Mutating an antibody Fv against a DUF1934 protein

The starting design is an antibody Fv modelled against a DUF1934 domain-containing protein from Limosilactobacillus gastricus, possibly just one domain of it. Structures and binding effects alike are inferred by computation here, and none has been measured.

Target: MVLQQAVTVEVSSLIRQGNQQEEFAFQEPGQLVQMGNQKRYLRYVERQNELETPIQFRFDQDQVILSRHGQLRSTMVFDQHQATISKYPTVYGVIDLTVRTQDLKVTIDWLRGQGEVWIKYQLLNQGQLLGNYQIKLQFKA

Starting design: VH: EVQLVQSGAEVKKPGESLKISCKGSGYSFTNDYDGWVRQMPGKGLEWMGIIKMSDSKTRYSPSFQGQVTISADKSISTAYLQWSSLKASDTAMYYCARSETDELYLEFWGQGTLVTVSS VL: DIQMTQSPSSLSASVGDRVTITCRASQSIVIALNWYQQKPGKAPKLLIYAADILESGVPSRFSGSGSGTDFTLTISSLQPEDFATYYCQQSYDYPLTFGQGTKVEVK

Backbone model:
Amino acid sequence: MVLQQAVTVEVSSLIRQGNQQEEFAFQEPGQLVQMGNQKRYLRYVERQNELETPIQFRFDQDQVILSRHGQLRSTMVFDQHQATISKYPTVYGVIDLTVRTQDLKVTIDWLRGQGEVWIKYQLLNQGQLLGNYQIKLQFKA
Amino acid sequence: EVQLVQSGAEVKKPGESLKISCKGSGYSFTNDYDGWVRQMPGKGLEWMGIIKMSDSKTRYSPSFQGQVTISADKSISTAYLQWSSLKASDTAMYYCARSETDELYLEFWGQGTLVTVSS
Amino acid sequence: DIQMTQSPSSLSASVGDRVTITCRASQSIVIALNWYQQKPGKAPKLLIYAADILESGVPSRFSGSGSGTDFTLTISSLQPEDFATYYCQQSYDYPLTFGQGTKVEVK
Repeated sequence: MVLQQAVTVEVSSLIRQGNQQEEFAFQEPGQLVQMGNQKRYLRYVERQNELETPIQFRFDQDQVILSRHGQLRSTMVFDQHQATISKYPTVYGVIDLTVRTQDLKVTIDWLRGQGEVWIKYQLLNQGQLLGNYQIKLQFKA
Repeated sequence: EVQLVQSGAEVKKPGESLKISCKGSGYSFTNDYDGWVRQMPGKGLEWMGIIKMSDSKTRYSPSFQGQVTISADKSISTAYLQWSSLKASDTAMYYCARSETDELYLEFWGQGTLVTVSS
Repeated sequence: DIQMTQSPSSLSASVGDRVTITCRASQSIVIALNWYQQKPGKAPKLLIYAADILESGVPSRFSGSGSGTDFTLTISSLQPEDFATYYCQQSYDYPLTFGQGTKVEVK
């Protein structure tokens, strides 16, 4: 059983807010981690504009949990069975964002250290749609 | 803001029973685990056990199995640690600590309950 | 049971110093290693979890590293409020266990 593996992570994101659409893509070294009680993670550091933001994805049976550990920590839970609440910190305080997961596909070969993750979701603030988002992860040892 | 408030200090004699409490405010009960940690005078931290609030399942450190009982009342966000018969060696500070996940890093801590057991 | 051994047991340092504390597990705990700070008369406070992730509100001068059996807590430039006792704790498997602590004292 492989408990830790170095991988190369390719990340692409699509953000649609109103009439604006932005795409981001990058590649970082990362790590697949499997530990007690079959907890499973993909970890990497997002590097943009001299900022380093540790990123962690946790893969549960029915959920994917994304944590961003920048100057302000944020967590999003992706669950196709129910909407979830993300406490999003801003300079003006913490706001509640509703995360509605429209599609969640996770295919990971833990032994070979490779996989693909697709997440399509919406964010809402007080019932108002903020945008539509997609995340694609591809990684291999 | 999550706060854990423990019951006040206790002075007891050997052989007496005791139940101390840890009440959470702002506390989410969905994935919560309430643990207990002993600190003997001048010593380090010792994990005693933990309870999952949602189903009351407990795990004890082998050193404390059969020595104490951990219980909870999730309707009031409260966990308990109790002894049926105190010994002088039970003199210590007792902390409750909580994790919102089964990853069991202890995010929140109560202020501690000092228990003194002497004749 | 997984035994956690910290080094050193105590150290003396001055404000501005880089401080390094190590923690060794008796078997691999992968990344399930957490660090706590405790000041006299106070409850412990979580600093770092999952080996290297800072808890919210913890100053960036604190950092953690390591995986497997060997882990390190580093304070890059010691501040007056950092004189305290530091504990590592594994959360890989029951029973959860703490290191014996490292006391950081003023020189």

Numbering is sequential along each chain. Binder residues carry HC (heavy chain) or LC (light chain), and unmarked residues belong to the target.

The Fv sits across several strands and their adjoining loops. CDR-H3 presents the acidic HC D102 and HC E103 to K39, Y41 and R58. LC V30, LC I31, LC A32 and LC Y92 gather around M35, while LC Y49 and LC I53 rest against H69. LC D52 forms a salt bridge with R43, and LC E55 with R73. Each step is compared with the template, the best design so far.

Step 1. HC D102F, LC D52G and LC S56Y are made together. HC D102 forms salt bridges with K39 and R58, LC D52 pairs with R43, and LC S56 only grazes R73. The variant ranks far worse, and no reliable binding mode emerges. Removing acids that face basic residues is a plausible cause, though the mutations cannot be judged separately.

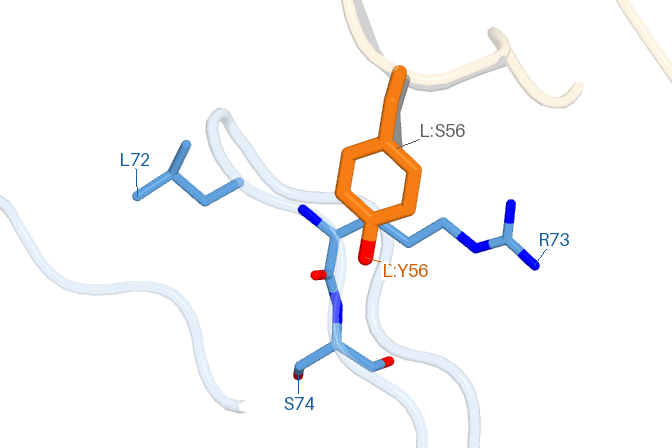
LC S56Y near L72, R73 and S74, overlaid on the template's pose, with the old side chain gray, the new one orange and target residues blue. In every panel, a dashed line is a polar contact in that particular model; the text counts only contacts that most of the models share.

Step 2. The mutations are LC I31F, LC Y49S and LC Y92R. LC I31 lies against V33, M35 and R43, framework residue LC Y49 touches H69 and hydrogen-bonds to R73, and LC Y92 covers M35 and G36. This set scores far below the template and cannot be placed with confidence. Disturbing the packing at both M35 and H69 may be too much.

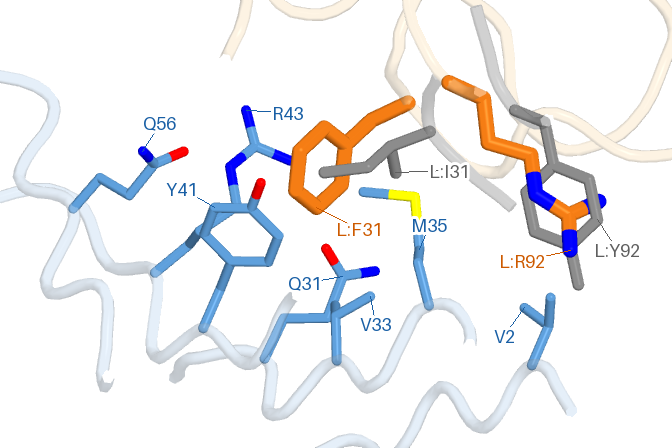
LC I31F and LC Y92R, with V33, M35, Y41 and R43.

Step 3. LC V30I, LC I31V and LC Y92E all alter the rim around M35. Besides that methionine, LC V30 touches L3 and Q4, LC I31 touches V33 and R43, and LC Y92 touches G36. The combination is predicted to be very harmful, leaving the pose uncertain. Adding or removing even a methyl group can spoil a close fit, but no single mutation can be blamed.

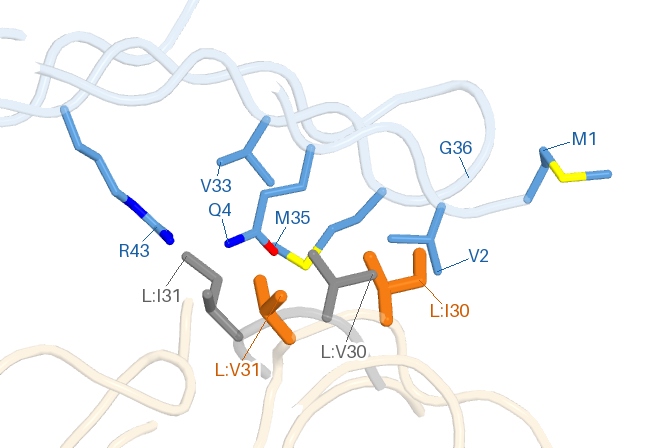
LC V30I and LC I31V, with Q4, V33, M35 and R43.

Step 4. HC E103K is paired with LC Y49W. The glutamate lies along K39, hydrogen-bonds to Y41 and forms a salt bridge with R58, while the tyrosine contacts H69 and R73. The pair ranks far worse, with no dependable model of the complex. Lysine would probably be repelled by K39 and R58, and the tryptophan's contribution is unknown.

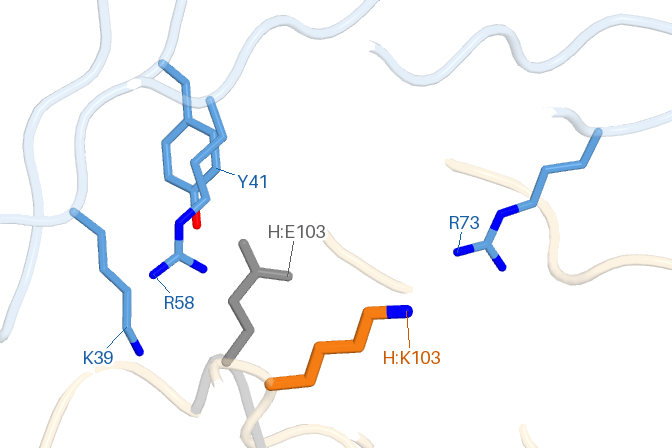
HC E103K overlaid on the template's pose, near K39, Y41 and R58.

Step 5. LC Y49E alone replaces the ring that meets H69 and R73. It scores far below the template, and the Fv finds no settled position. Although an acid might seem to suit R73, this site probably needs a nonpolar surface against H69.

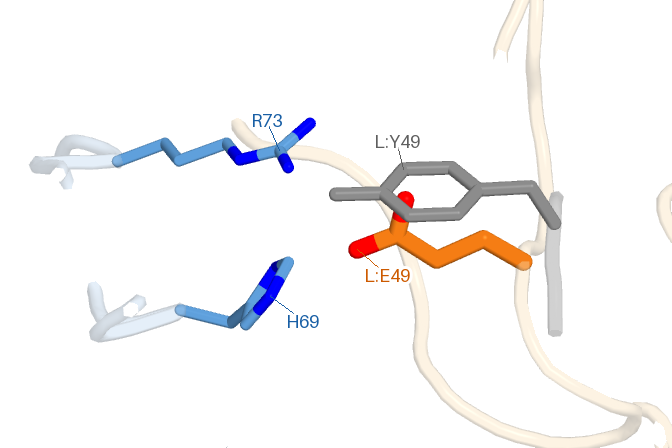
LC Y49E beside H69 and R73.

Step 6. HC E103D shortens the acid facing K39, Y41 and R58, and HC L104G removes a neighbouring side chain with no steady target contact. The variant ranks better and becomes the template. HC D103 gives up K39, keeps Y41 and R58, and adds a hydrogen bond to Q56, while HC G104 makes no lasting contact. HC T30 now meets V77, T84 and the I85 backbone, though some LC contacts with V33, M35 and R43 lapse. A shorter acid, a more flexible loop, or both may let the Fv settle differently.

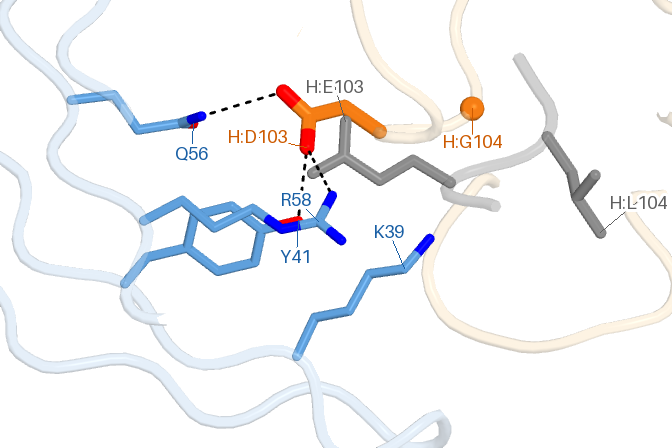
HC E103D and HC L104G, with K39, Y41, Q56 and R58.

Step 7. HC D102I puts a branched hydrocarbon in place of the aspartate that pairs with K39 and R58. The prediction is strongly unfavourable and yields no trustworthy pose. Made alone, this mutation shows that the position matters, most likely because isoleucine cannot balance those positive charges.

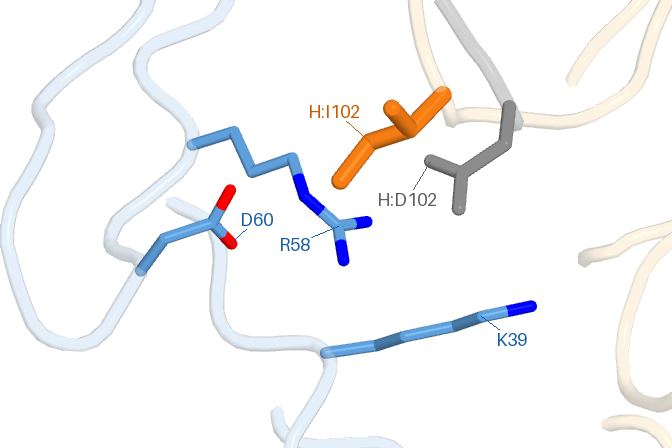
HC D102I near K39, R58 and D60.

Step 8. HC S28Y enlarges a CDR-H1 residue that only brushes I85 and K87. It ranks worse. The tyrosine reaches V94, and LC I31 regains V33, but HC E107 and LC Y49 lose contacts with R73, and LC S56 loses a hydrogen bond to the Q71 backbone. The bulky ring may shift the Fv away from that loop.

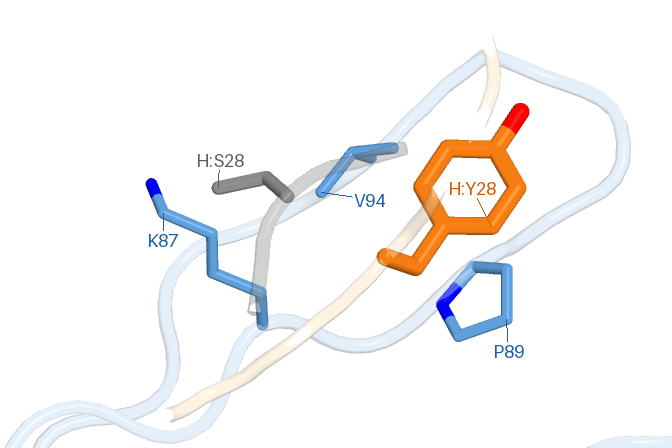
HC S28Y near K87, P89 and V94, with the template overlaid on the new pose.

Step 9. HC D103K reverses the charge of the residue that engages Y41, Q56 and R58. The result falls far below the template, without a credible docking arrangement. Lysine is now tested alone, and the likely explanation is that a salt bridge with R58 turns into repulsion.

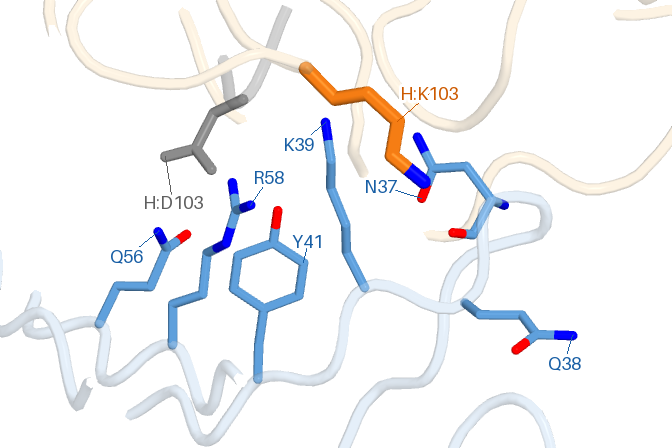
HC D103K overlaid on the template's pose, near K39, Y41, Q56 and R58.

Step 10. HC D102S and LC E55M each neutralise an acid, the first paired with K39 and R58 and the second with R73. Together they are predicted to be very harmful, and the binding mode is unresolved. Lost charge pairing would fit step 7, although either mutation could be responsible.

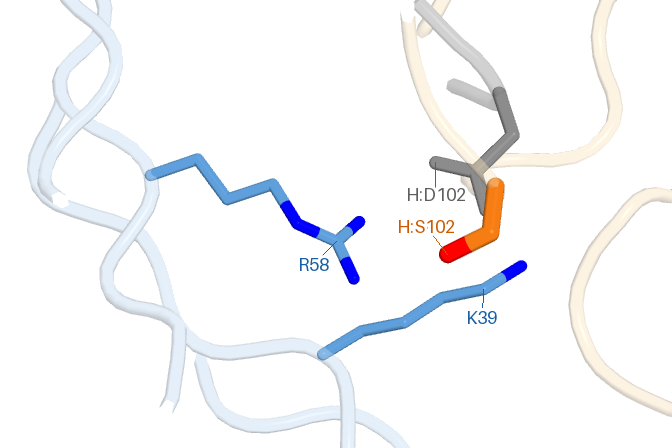
HC D102S beside K39 and R58.

Step 11. This step combines HC T30I, HC Y105K and LC D93T. HC T30 contacts V77, T84 and the I85 backbone, HC Y105 skims H69 and R73, and LC D93 lies against G36 and N37, hydrogen-bonding to the latter's backbone. The variant ranks far worse and has no convincing pose. Lost hydrogen bonds or a lysine near R73 could each contribute.

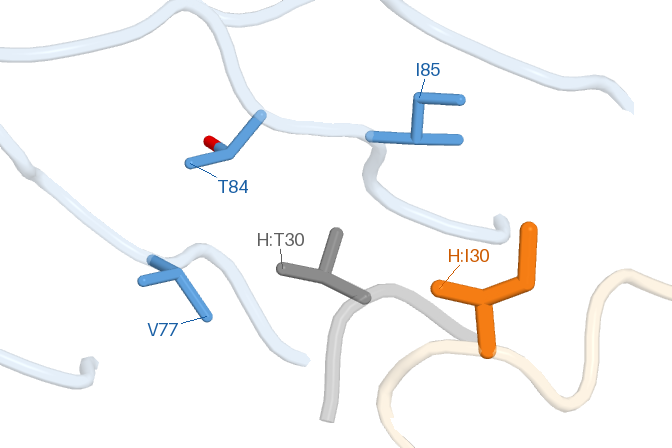
HC T30I overlaid on the template's pose, near V77, T84 and I85.

Step 12. LC Y49M replaces the tyrosine, which in this template leans on H69 and hydrogen-bonds to both H69 and R73. The mutation is predicted to be helpful and is carried forward. Methionine keeps the H69 packing without the hydrogen bonds, and HC E100 gains a salt bridge with R73. Taken with step 5, this suggests that nonpolar contact matters more here than the hydroxyl does.

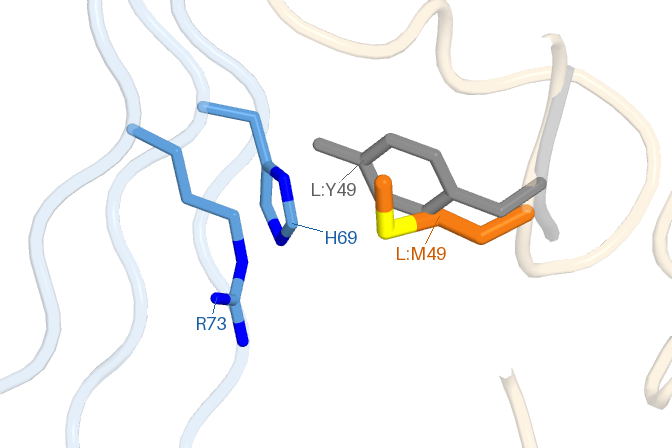
LC Y49M beside H69 and R73.

Step 13. HC S28T, LC S91T and LC Y92E are introduced together. HC S28 lightly touches I85, K87 and D96, LC S91 grazes N37, and LC Y92 contacts M35, G36 and the N37 backbone. The variant scores above the template and replaces it. HC T28 nestles against I85 and hydrogen-bonds to D96, while LC T91 only brushes G36. LC E92 retains M35 and hydrogen-bonds to the G36 and N37 backbone. HC Y27 gains V94, and HC D32 and HC E100 engage K87, though HC T30 and HC N31 lose contacts. Better seating of CDR-H1 may explain the gain, but the credit cannot be divided. LC Y92E, also present in step 3, is evidently tolerated in this setting.

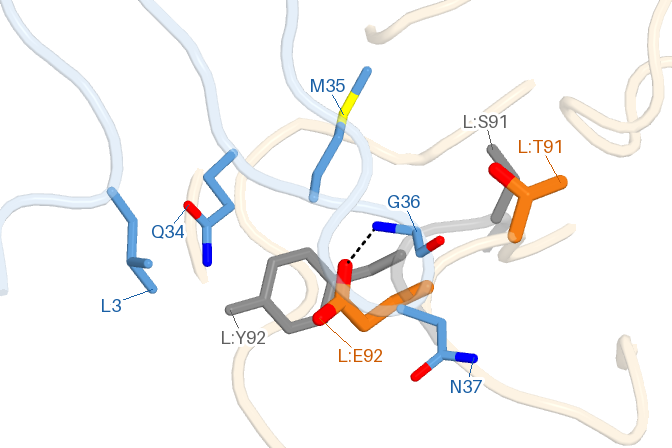
LC Y92E and LC S91T, with M35, G36 and N37.

Step 14. The mutations are HC D102E, LC I31F and LC S56L. HC D102 pairs with R58, LC I31 fits against V33, M35 and R43, and LC S56 touches R73 and hydrogen-bonds to the G70 and R73 backbone. The set ranks far worse, with no well-defined complex. Charge is conserved, so crowding or lost hydrogen bonds are likelier causes. LC I31F recurs from step 2, but is isolated in neither.

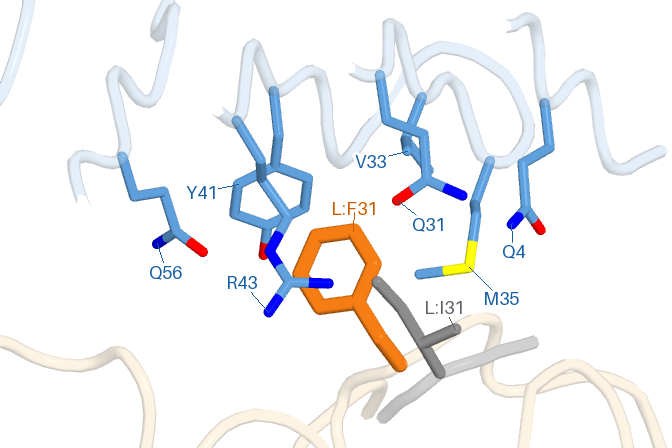
LC I31F among V33, M35, Y41 and R43.

Step 15. LC E55S, LC S56D and LC T91S alter, respectively, a salt bridge with R73, hydrogen bonds to the G70 and R73 backbone, and a faint touch on G36. The variant scores far below the template. Neither new serine holds a steady contact. LC D56 meets L72 and R73 and bonds to the R73 backbone, but forms no salt bridge. HC T30 recovers contacts, while HC Y27 loses K87 and V94 and HC D32 loses K87. Moving the acid along by one position apparently fails to replace the original pairing, though the other changes may share the cost.

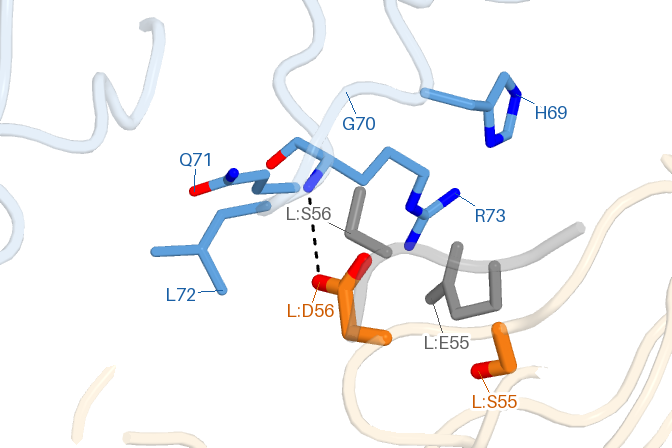
LC S56D and LC E55S, with G70, L72 and R73.

The best design is the template from step 13, carrying HC S28T, HC E103D, HC L104G, LC Y49M, LC S91T and LC Y92E. It ranks far better than the start, and its interface is predicted with confidence.

Final design: VH: EVQLVQSGAEVKKPGESLKISCKGSGYTFTNDYDGWVRQMPGKGLEWMGIIKMSDSKTRYSPSFQGQVTISADKSISTAYLQWSSLKASDTAMYYCARSETDDGYLEFWGQGTLVTVSS VL: DIQMTQSPSSLSASVGDRVTITCRASQSIVIALNWYQQKPGKAPKLLIMAADILESGVPSRFSGSGSGTDFTLTISSLQPEDFATYYCQQTEDYPLTFGQGTKVEVK

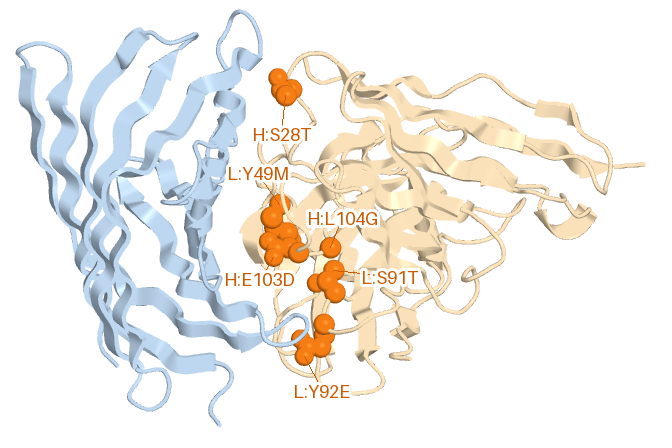
The whole final complex, with the target pale blue, the binder pale orange and side chains that differ from the start shown as orange spheres.

The predictions favor a binder that meets this target's basic residues with acids. The clearest cases are the aspartates HC D102 and HC D103 at R58, with the latter also bonding to Y41. In the final model, HC E100, HC E107 and LC E55 surround R73, HC D32 and HC E100 pair with K87, and LC D52 pairs with R43. Compact nonpolar side chains at LC 30 to 32 cover M35, methionine at LC 49 suits H69, and a small polar residue at HC 28 fits beside I85 and D96.

Single mutations argue against isoleucine at HC 102, lysine at HC 103, glutamate at LC 49 and tyrosine at HC 28. With less certainty, combined mutations argue against resizing LC I31 or removing the acid at LC 55.